Biochemist: A glutamate in a loop of human myosin phosphatase Rho-interacting protein (MPRIP) meets all three CDRs of this nanobody.

The target sequence is: KPIYGGWLLLAPDGTDFDNPVHRSRKWQRRFFILYEHGLLRYALDEMPTTLPQGTINMNQCTDVVDGEGRTGQKFSLCILTPEKEHFIRAETKEIVSGWLEMLMVYPR

The starting nanobody is: EVQLVESGGGLVQPGGSLRLSCAASGFNFSNYTMAWYRQAPGKGRELVARIYSGYSTYYADSVKGRFTISRDNAKNTLYLQMNSLRPEDTAVYYCAAKLWSGMLDWTEDAYDYWGQGTLVTVSS

Computed backbone of the complex, before any changes:
């Protein structure tokens, strides 16, 4: 059952913000849906049945932290999992704050 | 400062065709679900067609096969091609926009912005 959603910008997989070439990469517009069971999936549009571009298992998430120091972008978050780091960015403080509130319950 | 402006309505004979346009401004059009609604005299407003930002569509049964919804995200414009028009299609047609954000309730059908409407009359 989906419980939260919205458009966010997602940094391309494997982005290293210490590498200047990577910092010029275009962030990808994705519609994120958080489900009750802790799956965070993202897709190219807001329709729930659209084939997802990827997923983040929030039940494996180790931390959700402010991303500005790493990304140089306001309203960004870093979602840490054992396998990789995910960087998302919202348009406004209100949007990123809502997402942080929903996501910060998962880290162990 | 948000505007949705419909155009293309008019008088047409049964069996005819019309193309409606909706020019959008003041919001991030590409992120919104867009829809056409219509309201016939003395009736409630009803959904005609919906198109998601990724171009997937939904049509009311009464218009399937006759109407085509489309969008041009680069031009911030929504369209409705209406073919094989019938007297029952007579209505004011409205452009509507909805952003899905926050706590989701997929049963909710309230739209954030509405245009002023364009009149379509189908009569001989």
């Amino acid at each position: 059952k989906p419980i939260y959603g919205g458009w966010l910008l997602l940094a391309p997989d494997g982005t290293d913000f210490d590498n200047p070439v990577h910092r010029s990469r275009k962030w990808q517009r994705r519609f994120f849906i958080l489900y009750e069971h802790g799956l965070l999936r993202y897709a190219l549009d807001e329709m729930p049945t659209t084939l997802p571009q990827g997923t983040i298992n929030m039940n494996q998430c180790t931390d959700v932290v402010d991303g500005e120091g790493r990304t140089g972008q306001k309203f960004s978050l870093c979602i840490l999992t054992p396998e990789k780091e995910h960087f998302i960015r919202a348009e406004t403080k209100e949007i990123v704050s809502g997402w942080l509130e929903m996501l910060m319950v998962y880290p162990r | 400062e948000v505007q949705l402006v419909e155009s293309g309505g008019g008088l047409v004979q049964p069996g005819g065709s019309l193309r409606l346009s909706c020019a959008a401004s003041g919001f991030n059009f590409s992120n919104y679900t867009m829809a056409w609604y219509r309201q016939a005299p003395g009736k409630g407003r009803e959904l005609v067609a919906r198109i998601y930002s990724g171009y997937s569509t939904y049509y009311a049964d009464s218009v399937k096969g006759r109407f085509t919804i489309s969008r041009d995200n680069a031009k911030n414009t929504l369209y409705l091609q209406m073919n094989s028009l019938r007297p029952e299609d007579t209505a004011v047609y409205y452009c509507a926009a909805k952003l899905w954000s926050g706590m989701l309730d997929w049963t909710e059908d309230a739209y954030d912005y509405w245009g002023q409407g364009t009149l379509v009359t189908v009569s001989s």

How do they fit together?

Structural biologist: The structures and all effects on binding are computed from a model's assessment of the interface, not measured. Numbering each chain sequentially, that glutamate is the target's Glu46. The binder's Thr33 and Ser53 hydrogen-bond to it, while Tyr52 and Trp100 lie against it. CDR3 also runs along the target strand from Ile3 to Gly5.

Biochemist: Is Y32K with G102I bad news for binding?

Structural biologist: Yes, predicted binding suffers badly. In the start, our reference, CDR1's Tyr32 only grazes target Glu46, while CDR3's Gly102 makes a backbone hydrogen bond with target Gly5. The mutant has no reliable pose. Isoleucine may crowd that close approach, but the mutations aren't separated, and neither is kept.

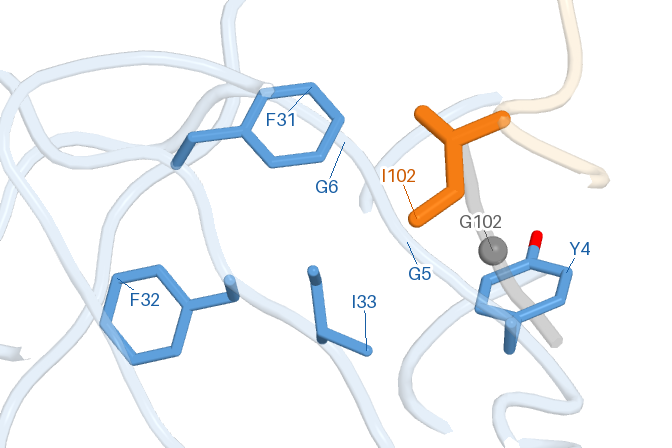
G102I near target Tyr4, Gly5 and Phe31, with the old binder laid onto the new pose, the old residue gray, the new orange and the target blue. Here and below, any dashes link polar atoms that lie close in one sampled model; the discussion ignores those that don't recur across predictions.

Biochemist: Would W100Y, S101T and L104I together hurt the binder's grip?

Structural biologist: No, they should improve it, and this becomes the reference. Within CDR3, Tyr100 keeps tryptophan's contacts with target Phe31 and Glu46, and Thr101, like serine, just brushes Gly5 and Gly6. Ile104 stays on target Gly5 and gains Phe31, but loses Tyr4 and a backbone bond to Ile3. Binder Ser53 also gains target Trp7, and binder Trp106 gains Phe31 and Glu46. The loops may settle better, though no single mutation can take credit.

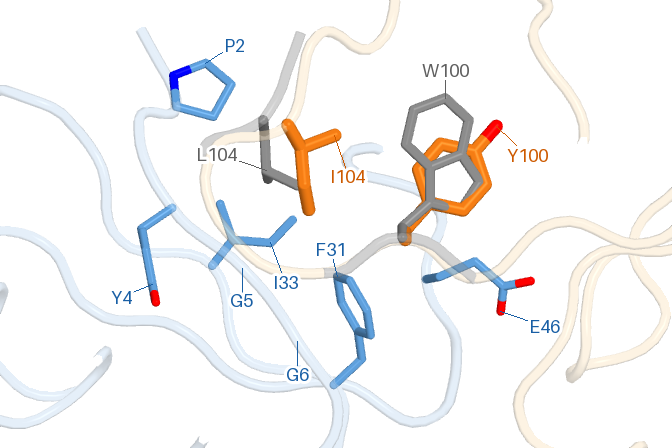
L104I and W100Y beside target Tyr4, Gly5, Phe31 and Glu46.

Biochemist: What is the expected affinity change for S53A, T101S and I104L?

Structural biologist: A large decrease, with no dependable pose. In CDR2, alanine removes the hydroxyl that bonds to target Glu46. The other mutations restore starting residues, which casts suspicion on Ala53 without isolating it.

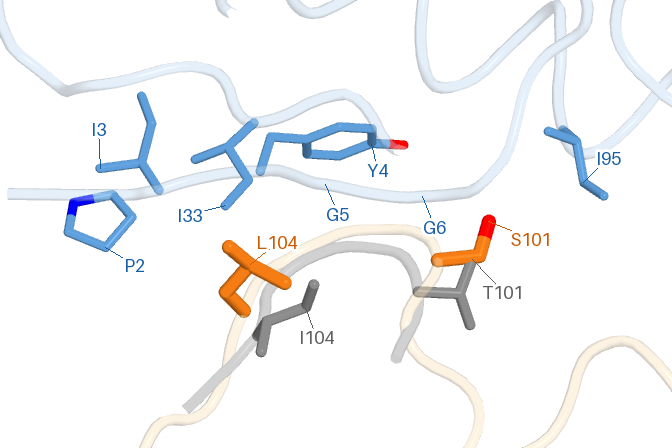
I104L and T101S along the target from Pro2 to Gly6.

Biochemist: Is T101S with I104V bad news?

Structural biologist: Yes, computed binding falls sharply, and the nanobody's placement becomes uncertain. Each side chain loses a methyl group. Valine may fall short of target Gly5 and Phe31, or serine may loosen CDR3. T101S also appears in the previous step, so it could contribute to both losses.

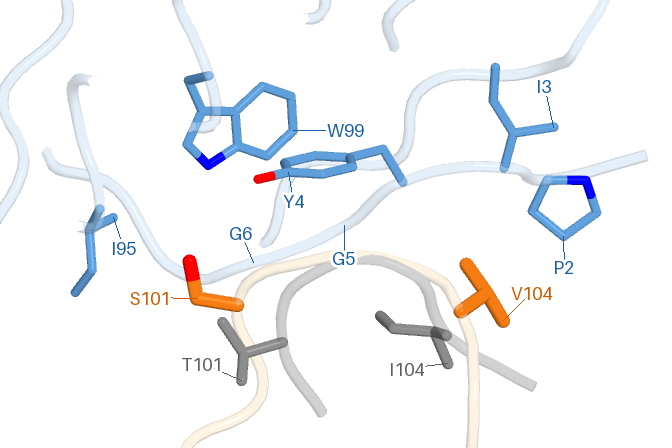
I104V and T101S near target Pro2, Tyr4, Gly5 and Trp99.

Biochemist: Would S53K alone hurt the grip?

Structural biologist: Yes, it is predicted to weaken it greatly. Binder Ser53 rests against target Trp7 and hydrogen-bonds to Glu46, whereas lysine yields no convincing complex. A positive charge might seem to suit glutamate, but this spot probably needs a short hydrogen-bond donor.

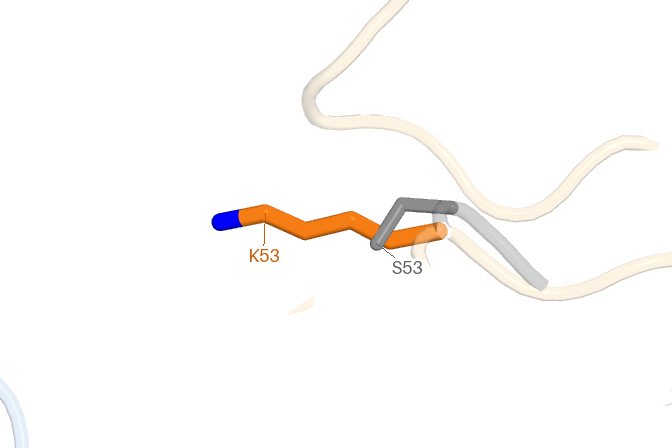
S53K with the old binder laid onto the new pose and no target residue near enough to draw.

Biochemist: What affinity change is expected for W106H?

Structural biologist: A steep decrease. CDR3's Trp106 covers target Pro2, Phe31, Ile33, Glu46 and Pro48, a mostly nonpolar patch. Histidine gives no trustworthy pose, perhaps because its ring is too small and polar for that surface.

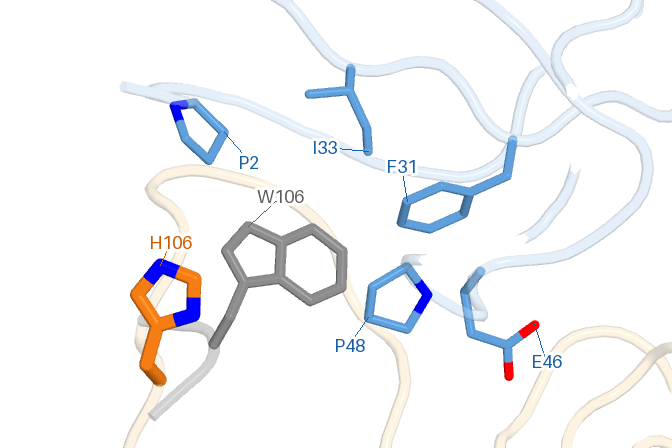
W106H among target Pro2, Phe31, Ile33, Glu46 and Pro48.

Biochemist: And is W106Y bad news for binding?

Structural biologist: No, good news: predicted binding rises, and this becomes the reference. Tyr106 gives up target Phe31 but keeps Pro2, Ile33 and Pro48, and adds a hydrogen bond to the Glu46 backbone. Binder Ile104 also gains target Pro2, Tyr4 and Ile33. Tyrosine seems to offer more nonpolar surface than histidine, plus a well-placed hydroxyl that tryptophan lacks.

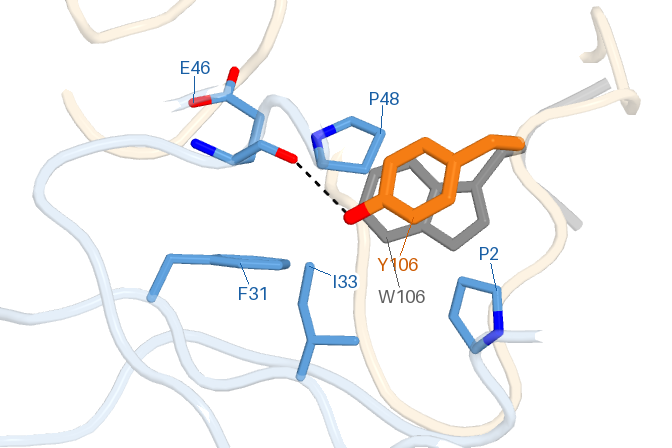
W106Y among target Pro2, Phe31, Ile33, Glu46 and Pro48.

Biochemist: Would T101N loosen the binder's hold?

Structural biologist: Yes, modelled binding weakens, so threonine stays. Both residues only skim target Gly5 and Gly6, but with asparagine, binder Ile104 loses target Ile33. That suggests position 101 acts through the shape of CDR3.

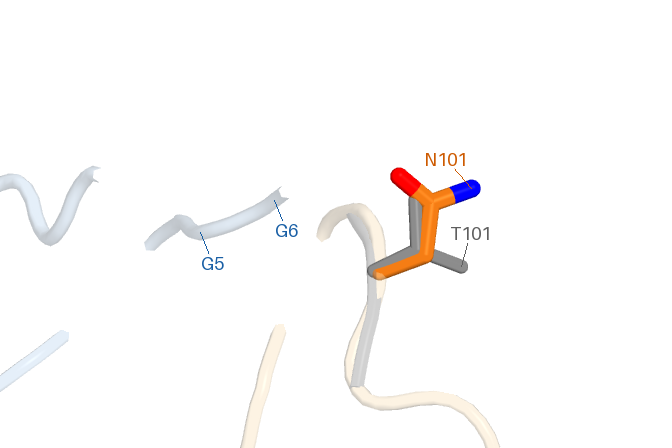
T101N beside target Gly5 and Gly6.

Biochemist: What should T33N do to affinity?

Structural biologist: A large decrease is expected. CDR1's Thr33 hydrogen-bonds to target Glu46, and with asparagine the binding mode is unresolved. An amide can donate hydrogen bonds too, but its reach and geometry probably fit less well.

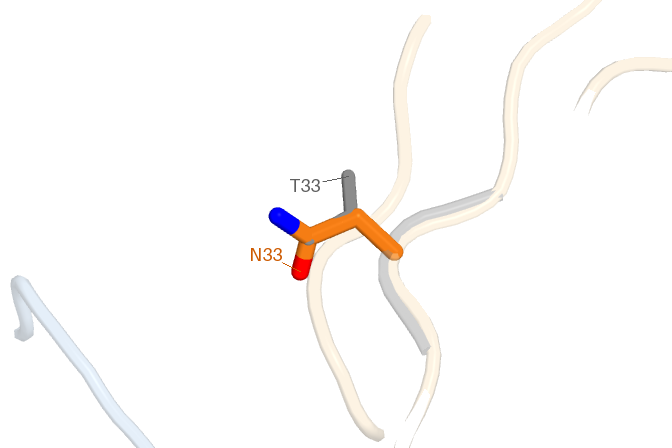
T33N with the old binder laid onto the new pose and no target residue within drawing range.

Biochemist: Does G54A spell trouble?

Structural biologist: Yes, predicted binding suffers heavily, with no reliable placement. CDR2's Gly54 touches target Asp45 and Glu46 only lightly in the reference, so contacts alone don't explain it. The turn may need a backbone shape that favors glycine.

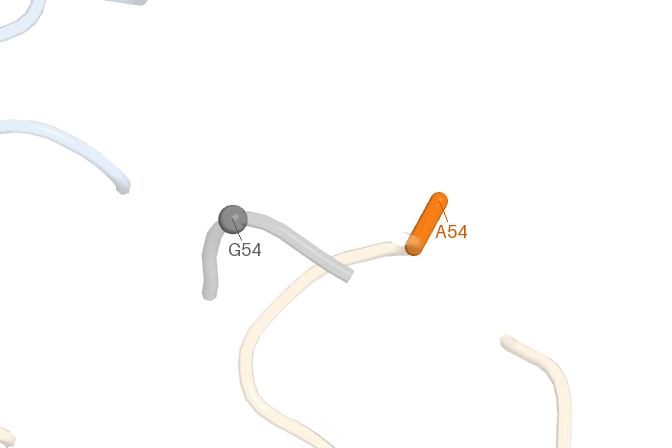
G54A with the old binder overlaid on the new pose and no target residue close enough to show.

Biochemist: Would T101V hurt the grip?

Structural biologist: Yes, severely in the prediction, and no clear pose remains. Threonine's faint contact with target Gly5 and Gly6 doesn't account for that. Valine has nearly the same shape with a methyl replacing the hydroxyl, so polarity may help organize the loop. That would fit the milder loss with asparagine.

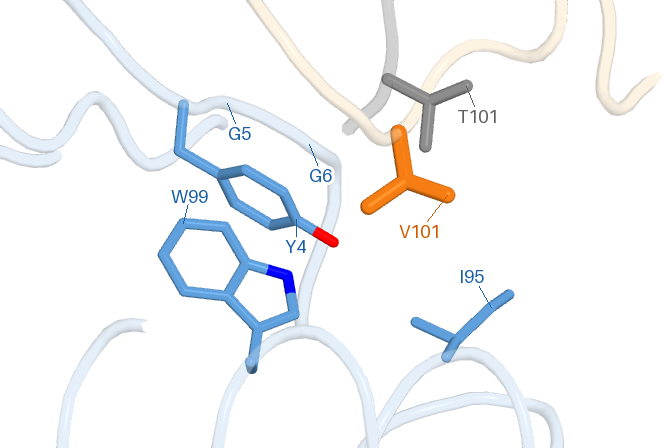
T101V near target Tyr4, Gly5, Gly6, Ile95 and Trp99.

Biochemist: What is the expected affinity change for G102M with I104Y?

Structural biologist: A large drop, without a credible pose. Binder Gly102 bonds to the backbone of target Gly5, and Ile104 nestles against Pro2, Tyr4, Gly5 and Ile33. Both mutations add bulk where CDR3 meets the strand, and either could push it away.

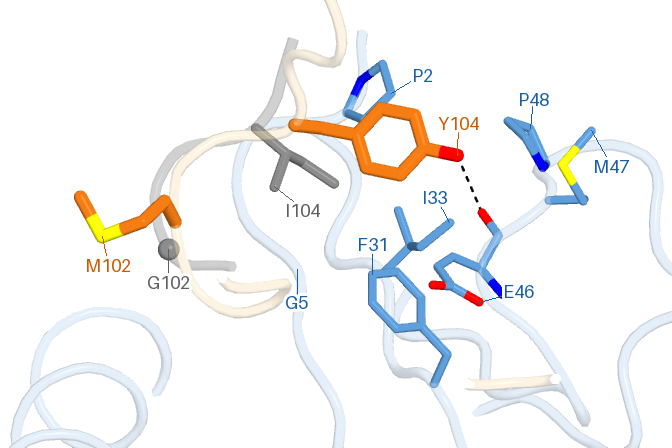
I104Y and G102M near target Pro2, Gly5, Phe31 and Ile33.

Biochemist: Is N28R with N31D bad news?

Structural biologist: No, computed binding rises slightly, making this the reference. In CDR1, Asn28 hardly reaches target Glu91, whereas Arg28 forms a salt bridge with it. Asp31 keeps asparagine's packing and backbone bond with target Trp7, and turns a hydrogen bond to Arg29 into a salt bridge. However, binder Arg28 also lies against target Arg29, and repulsion may offset some of the gain. Neither mutation's share is isolated.

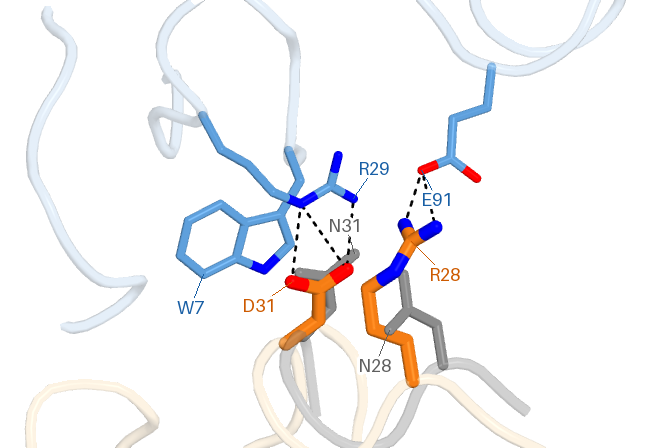
N31D and N28R beside target Trp7, Arg29 and Glu91.

Biochemist: Would R28N with I104F weaken the hold?

Structural biologist: Yes, modelled binding is far weaker and the pose uncertain. Asparagine cannot keep the salt bridge to target Glu91, and phenylalanine puts a ring where Ile104 fits against Pro2, Tyr4 and Gly5. Since Arg28 arrives with only a slight gain, I suspect the ring, though that is an inference.

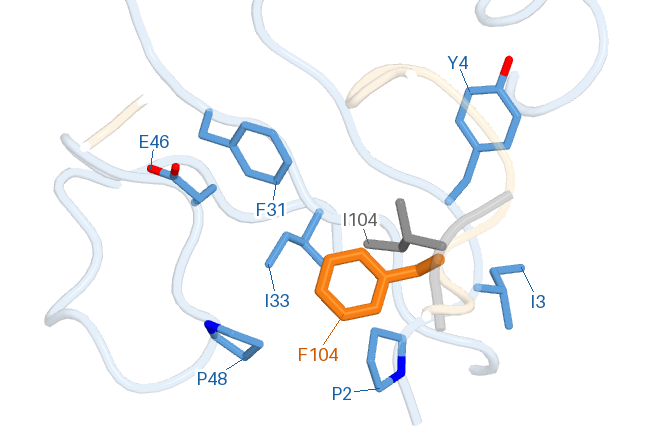
I104F near target Pro2, Tyr4, Phe31 and Glu46.

Biochemist: What change is expected for T33D, Y55D and I104F?

Structural biologist: A large decrease in affinity, with no dependable complex. Asp33 replaces a hydrogen-bond donor to target Glu46 with a like charge. CDR2's Tyr55 has no consistent target contact to lose, while Phe104 may again crowd the strand. Any of them could contribute, and none is kept.

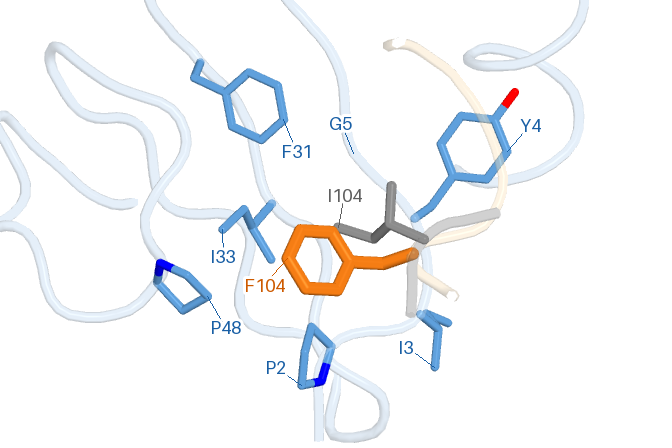
I104F near target Pro2, Tyr4, Gly5 and Ile33.

Biochemist: Which design ranks highest overall?

Structural biologist: The one carrying N28R, N31D, W100Y, S101T, L104I and W106Y. It is predicted to bind far better than the start, with a confidently modelled interface.

Its sequence is: EVQLVESGGGLVQPGGSLRLSCAASGFRFSDYTMAWYRQAPGKGRELVARIYSGYSTYYADSVKGRFTISRDNAKNTLYLQMNSLRPEDTAVYYCAAKLYTGMIDYTEDAYDYWGQGTLVTVSS

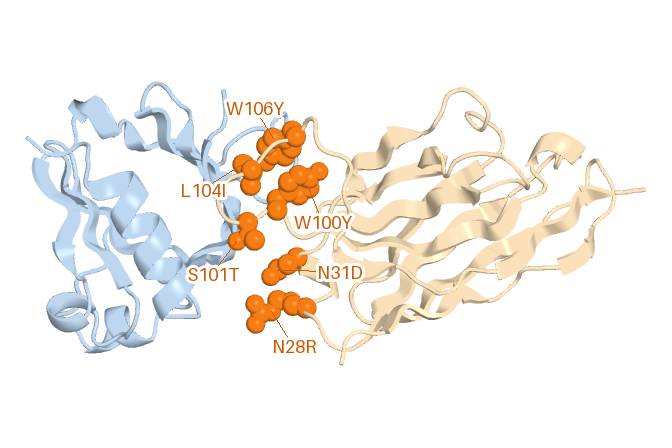
The whole final complex, with the target pale blue, the binder pale orange and side chains that differ from the start as orange spheres.

Biochemist: So what does this target want from a binder?

Structural biologist: The predictions favor hydroxyls around target Glu46: short ones on binder Thr33 and Ser53, and Tyr106 reaching its backbone while covering Pro2, Ile33 and Pro48. The binder's Tyr52 and Tyr100 add aromatic packing around that glutamate.

Along the target strand, they favor binder Gly102 for backbone pairing, Met103 against target Tyr4 and Met102, and a branched, nonpolar isoleucine at 104. Binder Asp31 and Arg28 together add a slight predicted benefit, with charges complementing target Arg29 and Glu91.

They also favor keeping binder Gly54 and Thr101, despite their modest contact. They argue against asparagine at 33, lysine at 53 and histidine at 106 and, less certainly because those mutations come in combinations, against an acid at 33, bulk at 102 and aromatic rings at 104.